The target is a CBS domain-containing protein from Rhodospirillales.

Target sequence: MLISGVLAYKGHKIYEISPGASLREAASLLLEKNIGAVICSDGSGGIVGILSERDIARAFARMGTDMIALSVADAMSRDVVACAADDHVEEILEIMTETRCRHIPVVKDGEVLGLVSIGDLVKASKRST

Starting binder sequence, 67 residues: MSKEFLKELKKMSDKEIKREVKNIKKDGLFKKLKEIIVDALYDDKIDVELARKIVKFLLEIDEELSQ

All structures and binding outcomes reported here are calculated by models; none has been measured in an experiment.

## Position 34: K to R

The first variant carries a K to R swap at position 34 of the binder, in helix 3. In the starting design, K34 lies against F60 and A61 of the target. Computed binding goes up sharply, and the variant becomes the running best. R34 still covers F60, now reaches G64, and its side chain hydrogen-bonds to the backbone of target A61 and R62. These added hydrogen bonds probably account for much of the gain, since both side chains are long and positively charged.

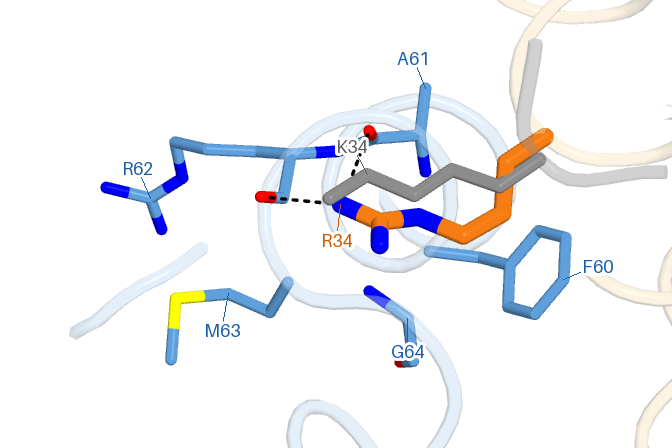
K to R at position 34 of the binder, with the old side chain in gray, the new one in orange, and target residues F60, A61, R62, M63 and G64 in blue. Here and below, any dashes link polar atoms that lie close in one sampled model; the text follows the consensus of the predictions, so the two can differ.

## Position 56: K to L

Next comes a K to L swap at position 56, in helix 4, where K56 rests on L31 of the target. Predicted binding is essentially unchanged, so the running best stays as it is. The binder settles in a different pose, with L56 against A61 instead of L31. Because the whole binder moves, the result says little about how leucine would suit the original location. It does suggest that the lysine's charge is not essential.

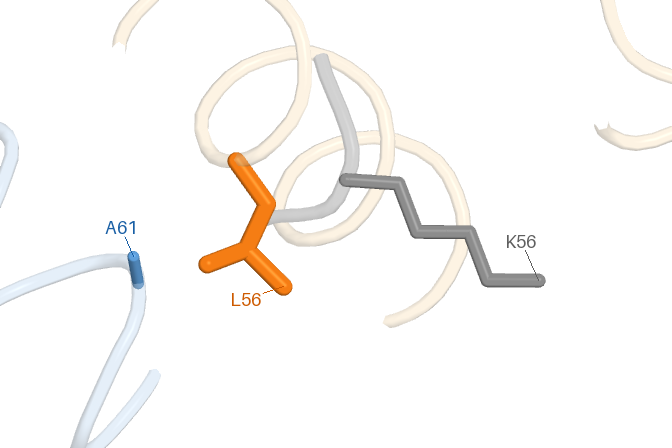
K to L at position 56, with the old binder laid onto the new pose, near target residue A61.

## Position 55: V to Y

This variant has a V to Y swap at position 55. V55 sits in the middle of the helix 4 contact surface, touching A27, L31, E53 and I56 of the target. The swap is predicted to destabilize the complex strongly, and it is not kept. The model no longer places the binder with confidence, so no new contacts can be read. A likely reason is size: tyrosine is much bulkier than valine, and the space among these four residues may not admit it.

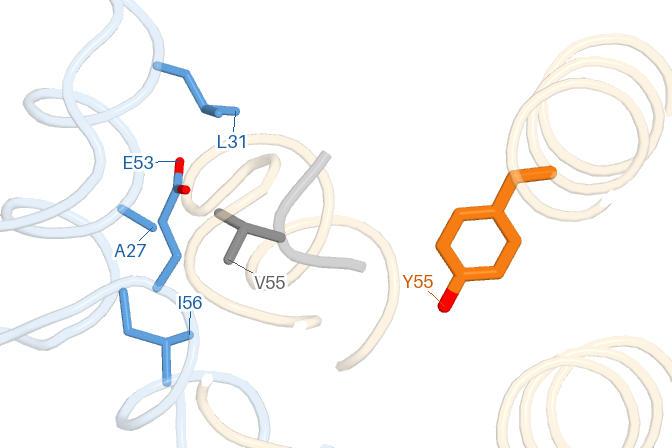
V to Y at position 55, laid onto the earlier design's pose, with target residues A27, L31, E53 and I56.

## Position 52: R to N

At position 52, in helix 4, the swap is R to N. R52 is among the binder's most connected residues: it forms a salt bridge with target E53, hydrogen-bonds to N34 and to the backbone of I35, and lies against L31. Computed binding drops steeply, and the running best is retained. Again the model gives no reliable placement. Asparagine is shorter and uncharged, so it cannot replace the salt bridge to E53, which plausibly explains much of the loss.

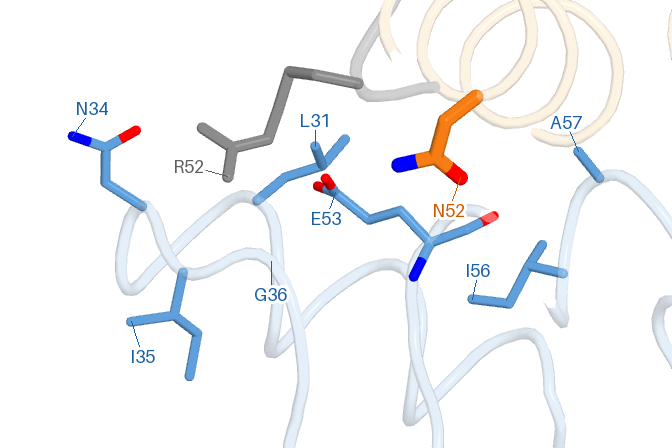
R to N at position 52, laid onto the earlier design's pose, with target residues L31, N34, I35, G36, E53, I56 and A57.

## Position 33: L to K

Here L becomes K at position 33, in helix 3. L33 makes a nonpolar contact with the aromatic ring of target F60. Predicted binding is greatly reduced, and the swap is dropped. The modelled complex loses its definition, leaving no trustworthy contact for K33. Putting a positive charge where a greasy side chain met an aromatic one is the probable cause.

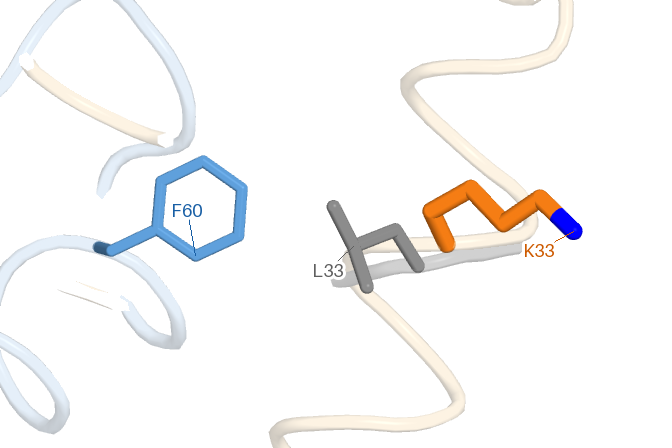
L to K at position 33, beside target residue F60.

## Position 48: V to E

The next variant swaps V to E at position 48, near the start of helix 4. V48 has only a marginal contact with target E53. Computed binding goes up, a plain gain though not a dramatic one, and E48 joins R34 in the running best. The new side chain hydrogen-bonds to S117 of the target. The improvement may come from that polar contact, which valine's side chain cannot make.

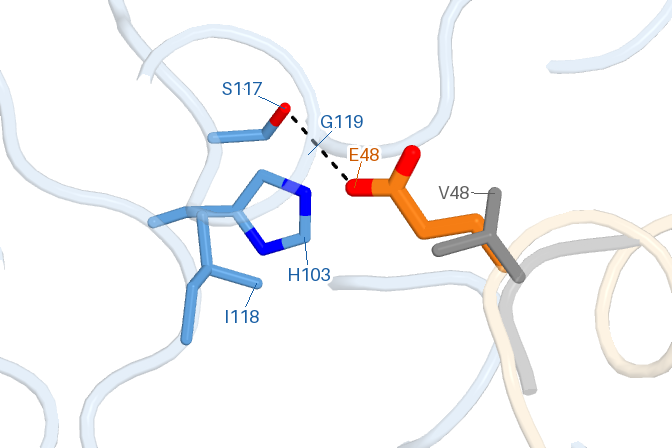
V to E at position 48, with target residues H103, S117, I118 and G119.

## Position 59: L to Y

At position 59, toward the end of helix 4, L is replaced by Y. L59 nestles against A27 and L31 of the target. The swap is predicted to destabilize the complex by a wide margin, and the running best stands. Y59 keeps L31 and picks up S28 but loses A27. Elsewhere, L41 loses its contact with R54, R52 its contact with L31, and L65 its contact with T65. The larger tyrosine may be pushing the surrounding interface out of place.

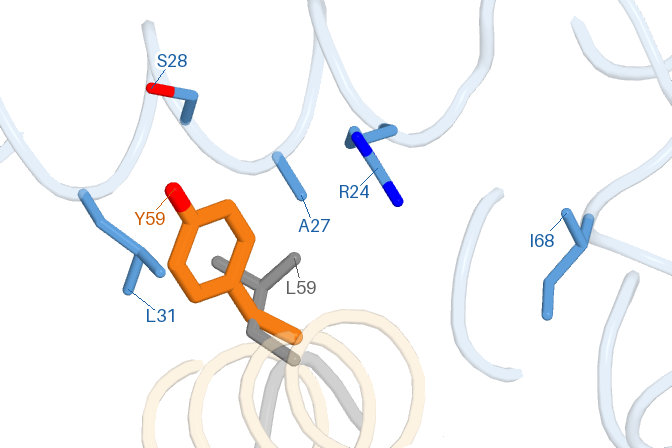
L to Y at position 59, with target residues R24, A27, S28, L31 and I68.

## Position 48: E to L

Position 48 is revisited with an E to L swap, which removes the side chain that hydrogen-bonds to target S117. Computed binding falls sharply, and E48 stays. L48 only grazes E53, much as the original valine did. Losing the hydrogen bond fits the direction of the change, but the contacts do not explain why the drop is so large.

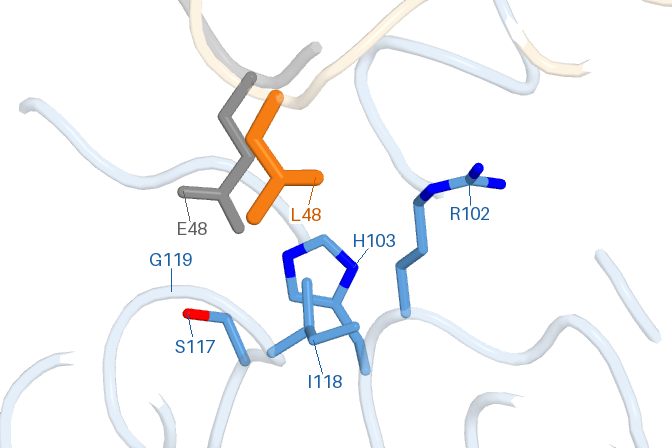
E to L at position 48, with target residues R102, H103, S117, I118 and G119.

## Position 52: R to M

This variant puts M in place of R at position 52, where the arginine still holds E53, N34 and the backbone of I35 on the target. Predicted binding is again far lower, and R52 is kept. No dependable pose emerges. Methionine is long but uncharged and nonpolar, so length alone does not appear to be enough; the likely loss is the arginine's charge and hydrogen bonding.

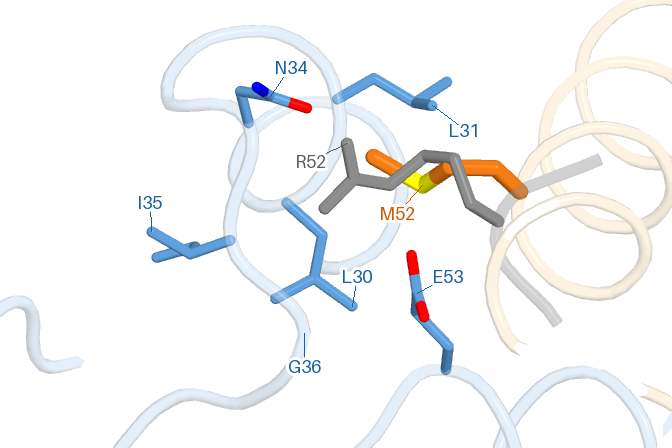
R to M at position 52, with target residues L30, L31, N34, I35, G36 and E53.

## Position 52: R to N, with R34 and E48 present

The R to N swap at position 52 returns, now in a binder that carries R34 and E48. The arginine's contacts are the same as before. The outcome is also the same, a severe drop in computed binding, and the swap is not carried forward. This time the binder takes up a different pose, in which N52 hydrogen-bonds to the backbone of target F60 and A61. Those bonds do not seem to make up for the lost salt bridge to E53.

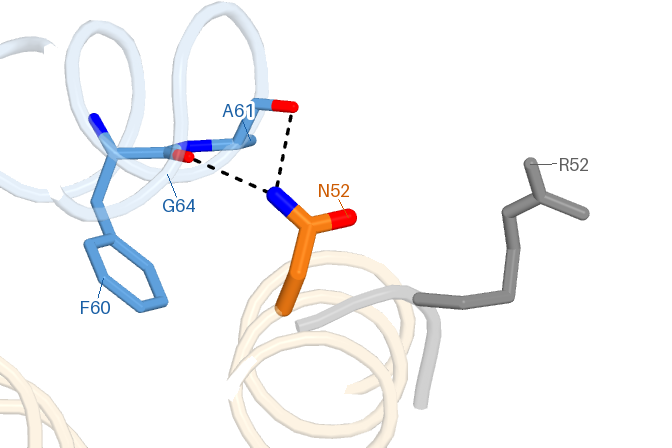
R to N at position 52, with the old binder laid onto the new pose, near target residues F60, A61 and G64.

## Position 38: V to A

In helix 3, V changes to A at position 38. V38 lies against A61 of the target. The swap is predicted to stabilize the complex, a clear improvement, and A38 enters the running best alongside R34 and E48. The alanine itself scarcely meets A61, while neighboring I37 gains a contact with A57. One reading is that the smaller side chain lets I37 sit closer to the target.

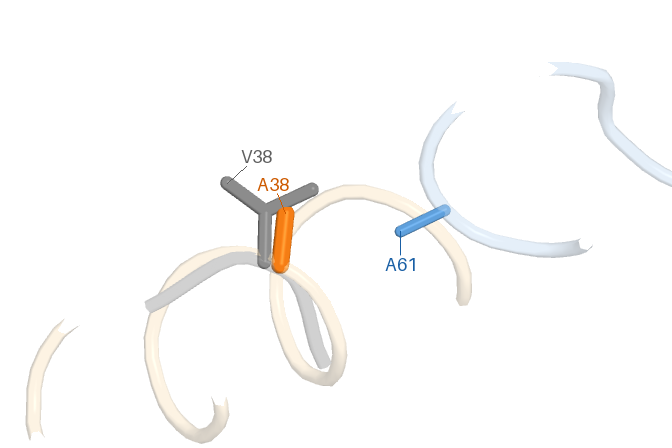
V to A at position 38, beside target residue A61.

## Position 59: L to A

L59 is swapped again, this time to A. In the current running best, L59 contacts A27 of the target. Predicted binding is reduced, though less drastically than in the tyrosine variant, and leucine remains. A59 makes only slight contact with L31, and L58 loses M67. R34 gains a contact with A61 and a hydrogen bond to the backbone of F60, without rescuing the result. Alanine is probably too small to fill the space that leucine occupies.

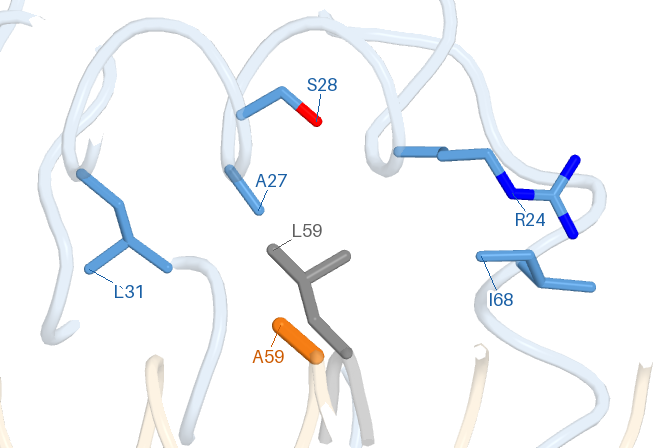
L to A at position 59, with target residues R24, A27, S28, L31 and I68.

## Position 65: L to P

Close to the binder's C-terminus, still in helix 4, L is exchanged for P at position 65. L65 covers T65 of the target. Computed binding goes down steeply, and the swap is discarded. P65 has no lasting contact with the target, although R34 again adds A61 and the backbone of F60. Proline fits poorly inside a helix, so a disturbed helix end is a reasonable explanation.

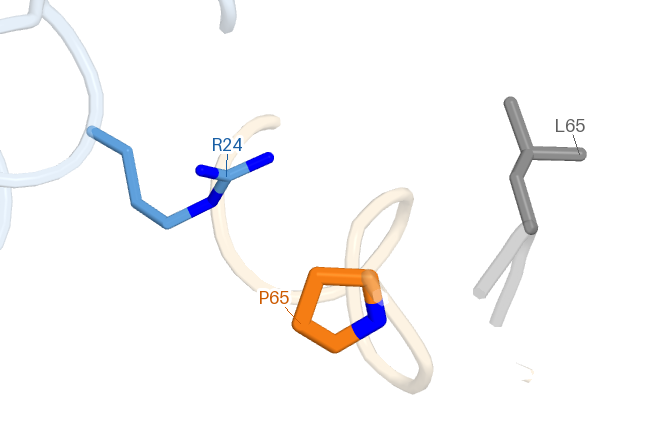
L to P at position 65, with the old binder laid onto the new pose, near target residue R24.

## Position 58: L to Y

The swap here is L to Y at position 58, where the leucine sits against F60 and M67 of the target. It is predicted to destabilize the complex severely, so the running best holds. Y58 keeps M67 and gains A27 but gives up F60, which I61 now touches. I37 shifts from A57 to A61, and R34 also meets A61. The bulkier, partly polar tyrosine seems a poor match for the leucine's place, even with several contacts gained.

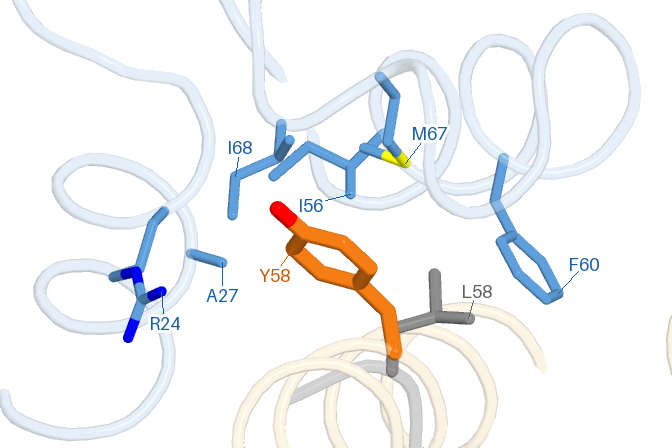
L to Y at position 58, with target residues R24, A27, I56, F60, M67 and I68.

## Position 34: R to Q

Position 34 now changes from R to Q. R34 covers F60 and G64 and hydrogen-bonds to the backbone of A61 and R62. Predicted binding is about the same, and R34 is retained. Q34 touches F60, A61 and G64 and keeps the hydrogen bond to the backbone of A61, but not the one to R62. I37 loses A57, while F30 gains T65 and A38 gains A61. Glutamine is neutral, so hydrogen bonding may matter more here than positive charge.

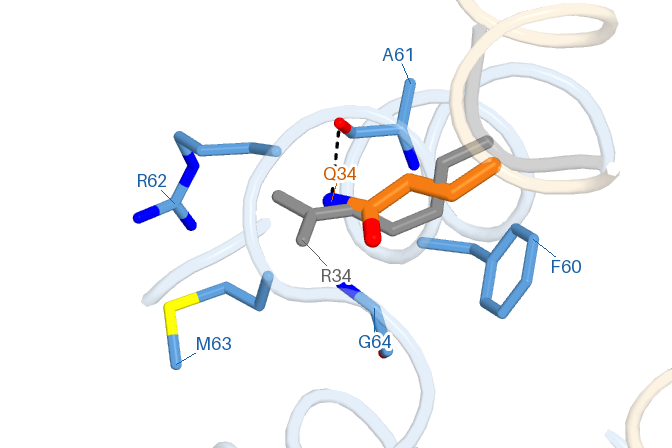
R to Q at position 34, with target residues F60, A61, R62, M63 and G64.

## Position 33: L to K, with R34, A38 and E48 present

L to K at position 33 is modelled once more, in the updated binder, where L33 still contacts F60. Computed binding again falls heavily, and L33 stays. K33 finds no stable partner on the target. F57 moves onto F60, and R34 and A38 both meet A61, but R34 loses its hydrogen bond to the backbone of R62 and I37 loses A57. As before, a charged side chain looks unsuited to this nonpolar contact.

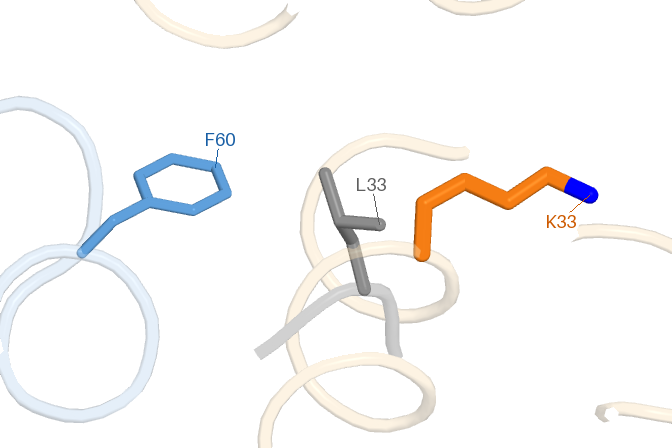
L to K at position 33 in the updated binder, beside target residue F60.

## Position 62: D to P

The last variant swaps D to P at position 62, in helix 4. D62 forms a salt bridge with R24 of the target and also lies against I68. Predicted binding is reduced, plainly but not extremely, and the running best is unchanged. P62 has no steady contact, though S66 now reaches I68. Loss of the negative charge facing R24 is a likely contributor.

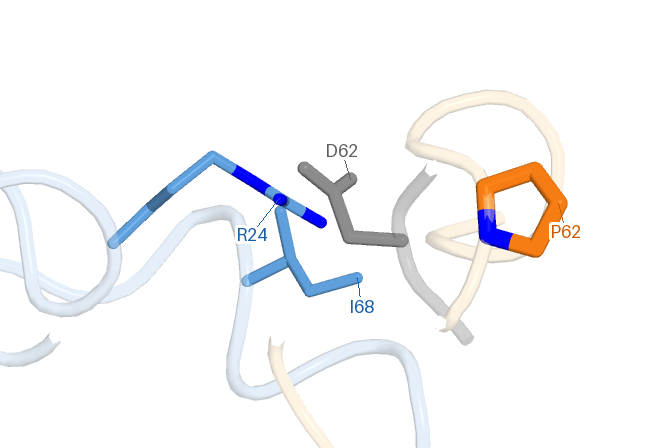
D to P at position 62, with target residues R24 and I68.

## The best design

The overall best is the starting binder with three swaps: K to R at position 34, V to A at position 38, and V to E at position 48. Its computed binding is far above that of the start, and its interface is modelled with confidence.

Final binder sequence: MSKEFLKELKKMSDKEIKREVKNIKKDGLFKKLREIIADALYDDKIDEELARKIVKFLLEIDEELSQ

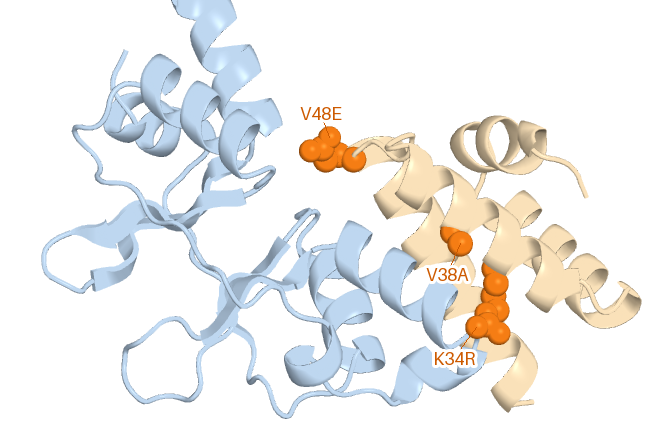
The whole final complex, with the target in pale blue, the binder in pale orange, and the side chains that differ from the start as orange spheres.

## What this target wants from a binder

The predictions favor a nonpolar face on the binder, anchored by a few well-placed polar residues. Leucine is preferred at position 33, against F60, where lysine fails twice. It is also preferred at 58, against F60 and M67, and at 59, against A27, where tyrosine appears too large and alanine too small. Valine suits the crowded site at 55, and tyrosine there should be avoided.

Position 52 calls for arginine, which pairs with E53 and hydrogen-bonds around N34 and I35; neither asparagine nor methionine substitutes for it. Position 34 favors a side chain that hydrogen-bonds to the backbone near A61, either arginine or glutamine. At 48, glutamate, which reaches S117, is favored over valine or leucine. At 38, small alanine does better than valine.

Near the end of helix 4, aspartate at 62 faces R24 and leucine at 65 covers T65. Proline is disfavored at both, although it removes the original side chain and may strain the helix at once, so the two effects cannot be separated. Position 56 seems tolerant, but the shifted pose leaves that uncertain.